Side-chain swaps in a nanobody designed against a ribonuclease 3 domain

The starting design is a 126-residue nanobody that sits against the strands of the double-stranded RNA-binding (DRBM) domain of ribonuclease 3 from Wigglesworthia glossinidia brevipalpis, also touching a loop and a helix. Every structure and every effect on binding described here is a computational prediction, not a measurement.

Target sequence: DPKTRLQEYLQGNKFSLPQYYIKNITGESHNQEFTICCFIDDLKKSVIGYGKTRRKAEQSAAKQALLLFNI

Starting nanobody: EVQLLESGGGLVQAGDSLRLSCAASGRTRIINVMGWFRQAPGKEREFVAAIDTEDGSTYYADSVKGRFTISRDNAKNTVYLQMNSLKPEDTAIYYCAASNLIIQGGNFRPSHFTYWGQGTQVTVSS

In silico complex, binder last:
């Protein structure tokens, strides 16, 4: 689970936990697209994830954050 | 954009009750949390109560637990703060706040909130 891996990595490096924000929701109720930002406070950096559900978009954003750390 | 419109403040006696309302309009679909902060003269703005707009979970500052109740009318994008057993130390400007933050714990700071109302004065005399 990329959210869990990111959390463990950040805690292991004594960083703050990531903060997730809904940036946008588009589409009809049966075909929505979520855009979610994952903010890493200690780096002052944000990454974006996309998905058809809130959970999948969060996971996508976490994967993008893991790529910043090459993990 | 999100706009927040507050109402319900006023001057009351210790032991009285007040009910605050906050109606959200505009781009409300991205709102994931609504709540209330307050600021007494000479103090920092402090958390009072919040409600998760997805699952309805409620959160309270210790100083108001058991006396204040936050609730929500999803159809109207409106939250309420029922304030019972008011004390002089509850005197403050009360601000409605909203955020697109996905809640991961119950610790809320003003920096977590993007949208703010104008504030409504609550004054509790002894």

Residues are numbered sequentially along each chain, without an antibody numbering scheme. The binder's CDR1 loop lies along the target from Ile22 to Gly27 and reaches its Gln32, while Glu54 in CDR2 forms a salt bridge with the target's Arg54. In CDR3, Asn100 and Ile102 make backbone-to-backbone hydrogen bonds with the target's Ile22 and Tyr20, respectively. Each mutant is made from and compared with the current lead, initially this design.

The I30R swap replaces a CDR1 isoleucine that rests against the target's Ile22 and Asn24. It is predicted to hurt binding. The mutant has no reliable pose, so its contacts are unknown, but a long, charged side chain is plausibly a poor substitute for a compact hydrophobic one beside the target's Ile22.

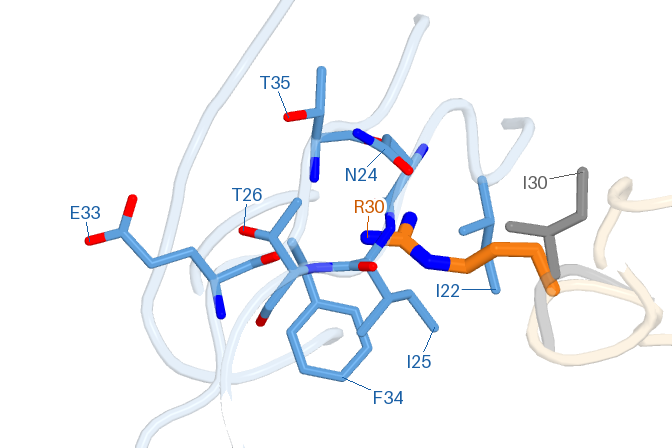
I30R laid onto the earlier design's pose near target Ile22, Asn24, Ile25 and Phe34, with the old side chain gray, the new one orange and target residues blue. Throughout, dashed lines are the polar contacts of just the one model drawn; the text counts only contacts that most of the models share.

L101P changes the CDR3 leucine that lies against the target's Tyr21. For this mutant, modelled binding deteriorates, and its placement on the target is uncertain. Proline restricts the backbone, which may disturb the hydrogen bonds that the binder's neighbouring Asn100 and Ile102 make with the target strand.

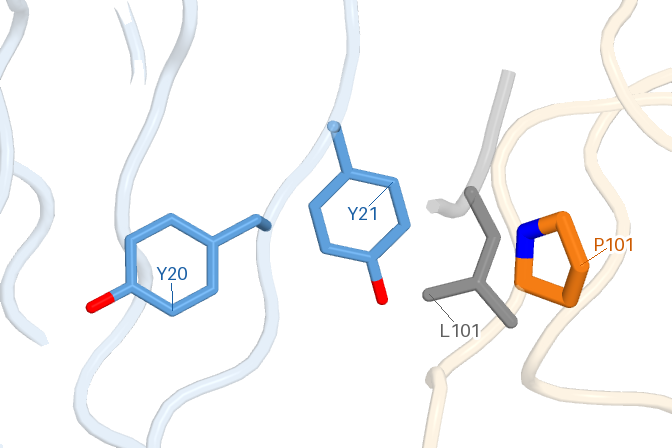
L101P laid onto the earlier design's pose, with target Tyr20 and Tyr21.

I30S puts serine in place of the binder isoleucine touching the target's Ile22 and Asn24. Computed affinity following the swap turns out lower. No dependable pose emerges, although serine is probably too small and polar to cover the surface that isoleucine does.

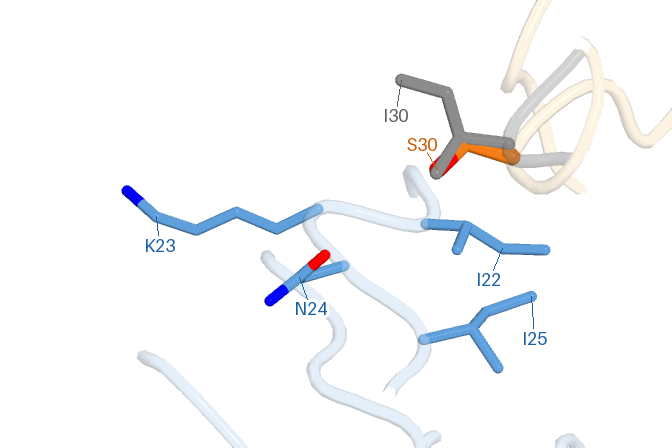
I30S with target Ile22, Lys23, Asn24 and Ile25.

N100D alters a CDR3 asparagine that contacts the target's Tyr21 and hydrogen-bonds to the Ile22 backbone through both its main chain and its side chain. In this binder, the swap reduces predicted binding and leaves the pose unresolved. Aspartate has nearly the same shape but lacks the amide NH2, so it probably cannot keep the side-chain bond.

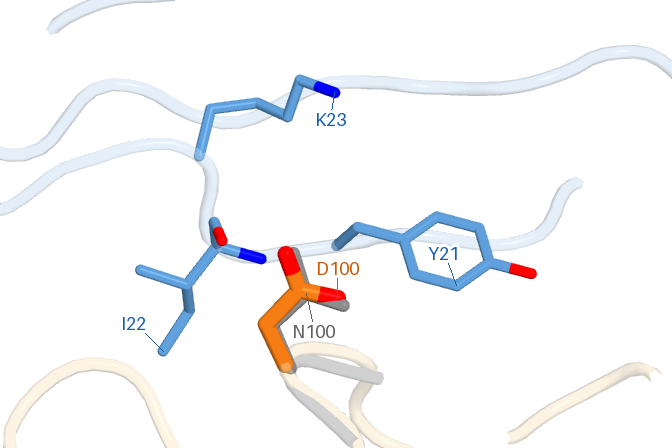
N100D laid onto the earlier design's pose, with target Tyr21, Ile22 and Lys23.

S99T adds a methyl group to a CDR3 serine that has no stable contact with the target. With it introduced, the expected affinity rises, and the mutant becomes the current lead. Thr99 makes no steady contact either, and the binder's Ile102 loses its packing against the target's Ile36, so the contacts do not explain the gain. A branched side chain may help hold the base of the loop in shape.

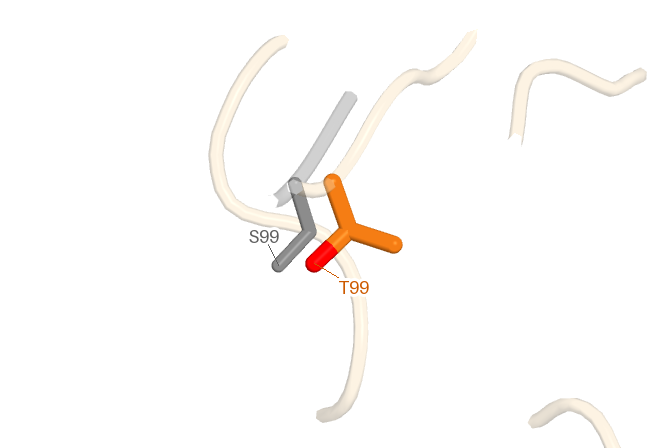
S99T, with no target residue close enough to be drawn.

N32D changes a CDR1 asparagine that, in the current lead, hydrogen-bonds to the target's Arg54. It is predicted to hurt binding severely, and the mutant cannot be placed with confidence. An acid beside an arginine might seem a natural match, and the contacts offer no explanation. One possibility is that a charge is poorly tolerated so near the target's hydrophobic Ile22.

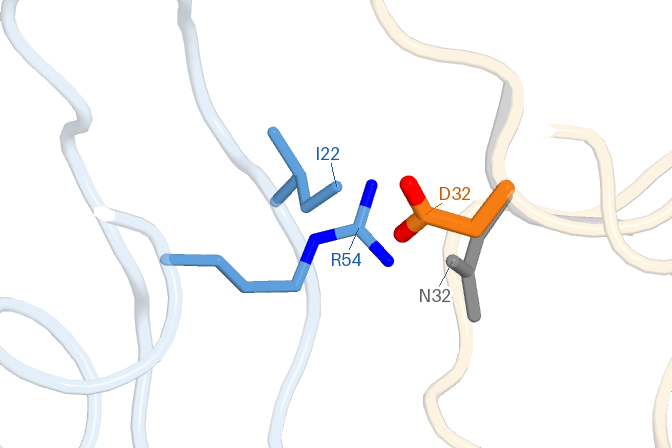
N32D laid onto the earlier design's pose, with target Ile22 and Arg54.

I30P introduces proline where the binder's isoleucine meets the target's Ile22 and Asn24. For this mutant, computed binding deteriorates sharply, with no trustworthy pose. Proline may distort CDR1, and like arginine and serine it probably cannot reproduce the fit of isoleucine.

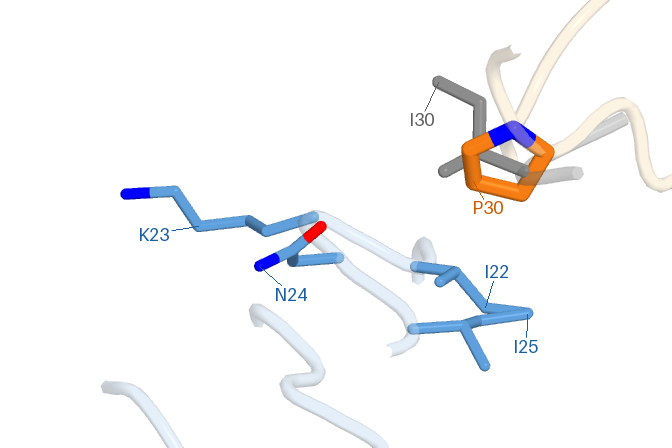
I30P with target Ile22, Lys23, Asn24 and Ile25.

R29I replaces a CDR1 arginine that lies along the target's Ile25 and hydrogen-bonds to its Gly27 backbone and to Gln32. Predicted affinity following the swap turns out far lower. The pose is undetermined, but an isoleucine side chain cannot form either hydrogen bond, which likely accounts for the loss.

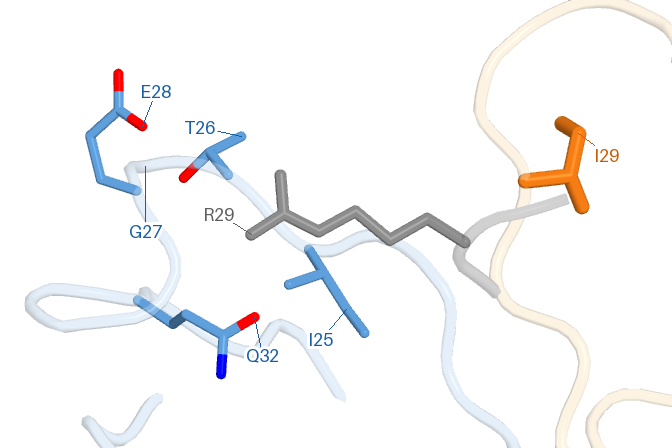
R29I laid onto the earlier design's pose, with target Ile25, Gly27 and Gln32.

R29L places leucine at the same binder position, where arginine engages the target's Ile25, Gly27 and Gln32. In this binder, the swap greatly reduces modelled binding, again without a settled pose. Hydrophobic bulk near the target's Ile25 seems insufficient without a polar tip that reaches the loop beyond.

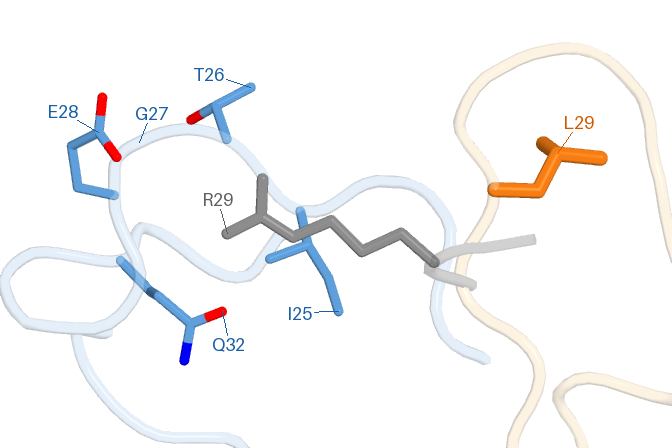
R29L laid onto the earlier design's pose, with target Ile25, Gly27 and Gln32.

R29T substitutes a short, hydroxyl-bearing side chain for that arginine and its contacts with the target's Ile25, Gly27 and Gln32. With it introduced, the expected affinity falls steeply, and the binder's position is unclear. Threonine can donate a hydrogen bond but is probably too short to reach the partners that arginine does.

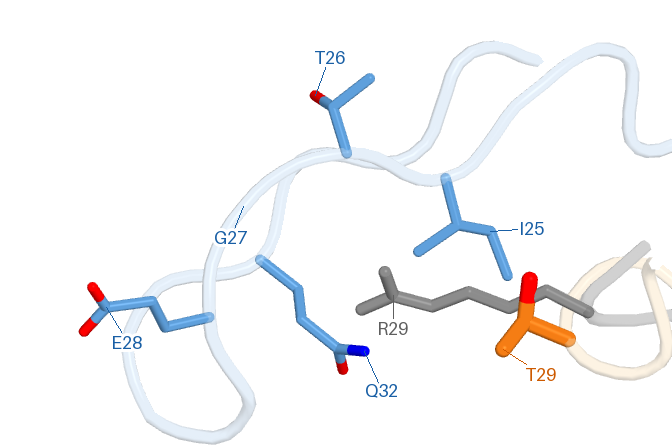
R29T with target Ile25, Gly27 and Gln32.

L101R exchanges the CDR3 leucine on the target's Tyr21 for arginine. It is predicted to help binding, and the mutant becomes the current lead, carrying S99T as well. Arg101 keeps the contact with Tyr21 and extends to the target's Gln19, while the binder's Asp52 gains a salt bridge with the target's Arg54. The longer side chain likely suits this site because it can lie across the aromatic ring and still reach a polar neighbour.

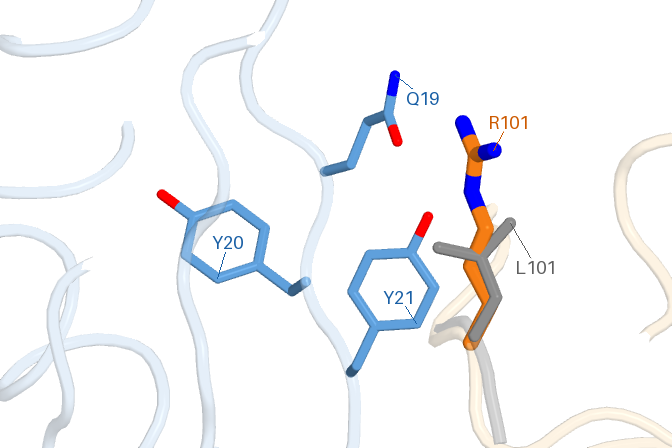
L101R with target Gln19, Tyr20 and Tyr21.

V33T replaces a CDR1 valine that has no lasting target contact with a polar residue of similar shape. For this mutant, modelled binding improves, and it becomes the current lead, retaining S99T and L101R. Thr33 also stays clear of the target, but the binder's Glu54 now packs against the target's Phe34, its Asp55 forms a salt bridge with the target's Arg54, and its Asn100 regains a lapsed contact with Tyr21. The benefit appears indirect, perhaps from a small adjustment in how the loops sit.

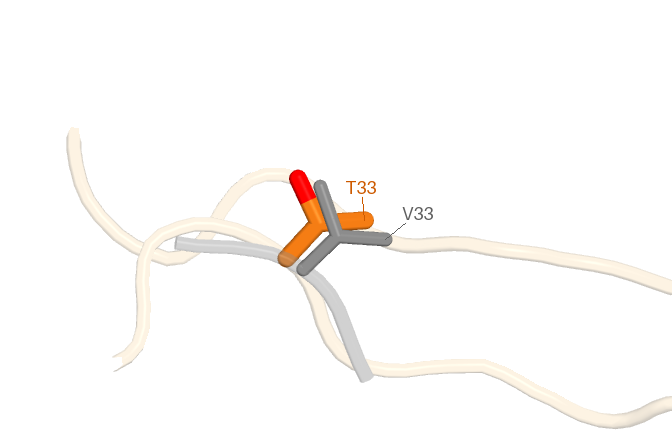
V33T, with no target residue close enough to be drawn.

R29S shortens the binder arginine that still contacts the target's Ile25, Gly27 and Gln32. Computed affinity following the swap turns out lower. Ser29 only grazes Ile25, and both hydrogen bonds are gone, consistent with a need for both length and hydrogen-bond donors. The drop is milder than for the other swaps here, but it comes from a different lead, so serine is not necessarily the better substitute.

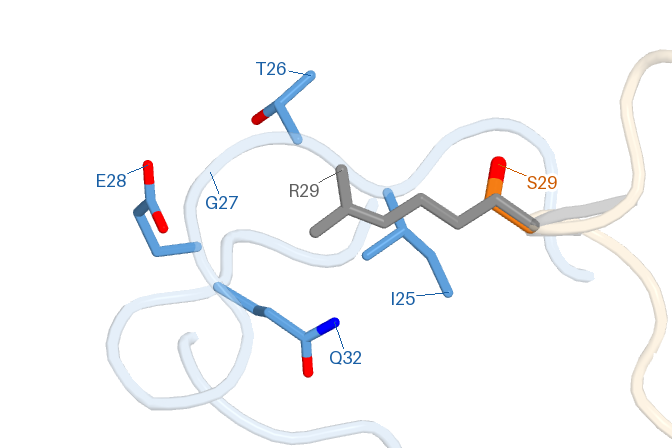
R29S with target Ile25, Gly27 and Gln32.

R101Q puts glutamine in place of the CDR3 arginine that spans the target's Gln19 and Tyr21. In this binder, the swap reduces predicted binding. Gln101 touches Tyr21 but not Gln19, suggesting that polarity does not make up for shorter reach or the loss of positive charge.

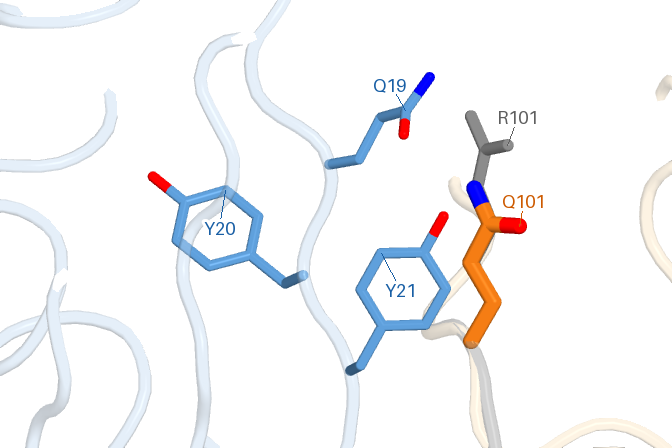
R101Q with target Gln19, Tyr20 and Tyr21.

R101H installs an imidazole ring where the binder's arginine meets the target's Gln19 and Tyr21. With it introduced, the expected affinity falls markedly. His101 retains only Tyr21. Elsewhere, the binder's Glu54 leaves the target's Phe34 and its Asn32 gains packing against the target's Arg54, so a shorter, stiffer side chain may shift the wider interface.

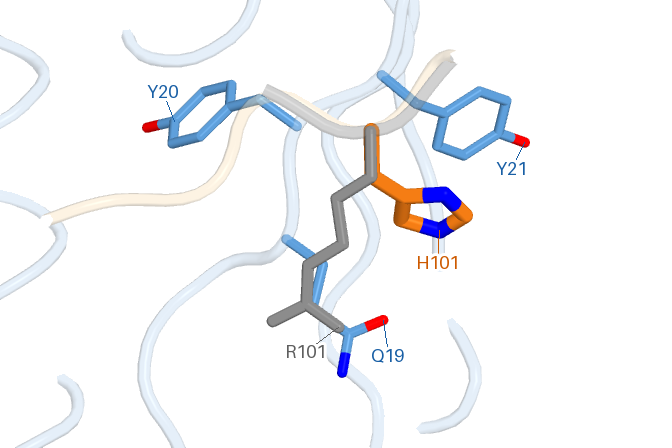
R101H with target Gln19, Tyr20 and Tyr21.

R101A trims the same binder arginine, which lies against the target's Gln19 and Tyr21, to a methyl group. It is predicted to hurt binding badly. Ala101 still touches Tyr21 but misses Gln19, and the binder's Glu54 and Asn32 change contacts just as they do with histidine. Simply touching Tyr21 therefore seems to fall well short of what arginine provides.

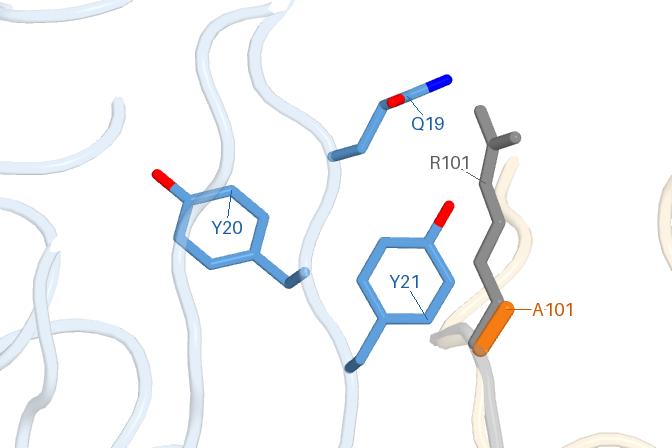
R101A with target Gln19, Tyr20 and Tyr21.

The best design overall carries S99T, L101R and V33T. It is predicted to bind far better than the starting nanobody, and its interface is modelled with confidence.

Final nanobody: EVQLLESGGGLVQAGDSLRLSCAASGRTRIINTMGWFRQAPGKEREFVAAIDTEDGSTYYADSVKGRFTISRDNAKNTVYLQMNSLKPEDTAIYYCAATNRIIQGGNFRPSHFTYWGQGTQVTVSS

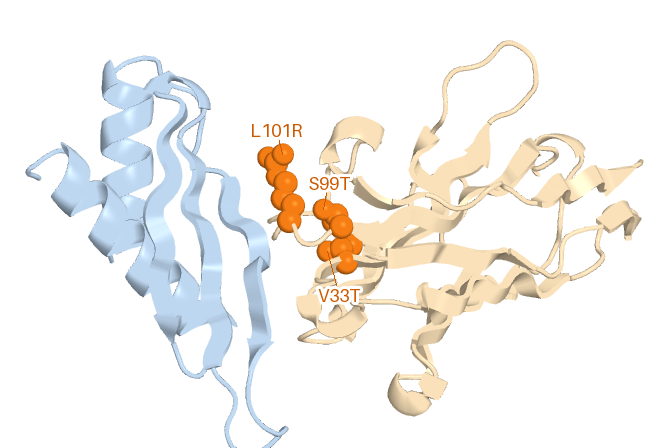
The whole final complex, with the target pale blue, the binder pale orange and the side chains that differ from the start as orange spheres.

For this target, the predictions favor a CDR3 that pairs with the strand at Tyr20 and Ile22. The binder's Asn100 supplies backbone bonds and a neutral amide, and position 101 does best with an arginine long enough to cover the target's Tyr21 and Gln19. The binder's Ile102, never swapped, packs among the target's Tyr20, Ile22, Ile36, Arg54 and Glu58.

In CDR1, the predictions favor arginine at 29 to reach the target's Gly27 and Gln32, hydrophobic isoleucine at 30 against its Ile22, and neutral asparagine at 32 beside its Arg54. The binder's Arg27 hydrogen-bonds to the target's Lys23 backbone and Asn24, and its Asp52 and Asp55 form salt bridges with the target's Arg54, with binder Glu54 packed alongside, though none of these positions was varied. Threonine is preferred at binder positions 33 and 99, away from direct contact. The changes to avoid in the binder, by these predictions, are aspartate at 32 or 100, proline at 30 or 101, arginine or serine at 30, and shorter side chains in place of the arginines at 29 and 101.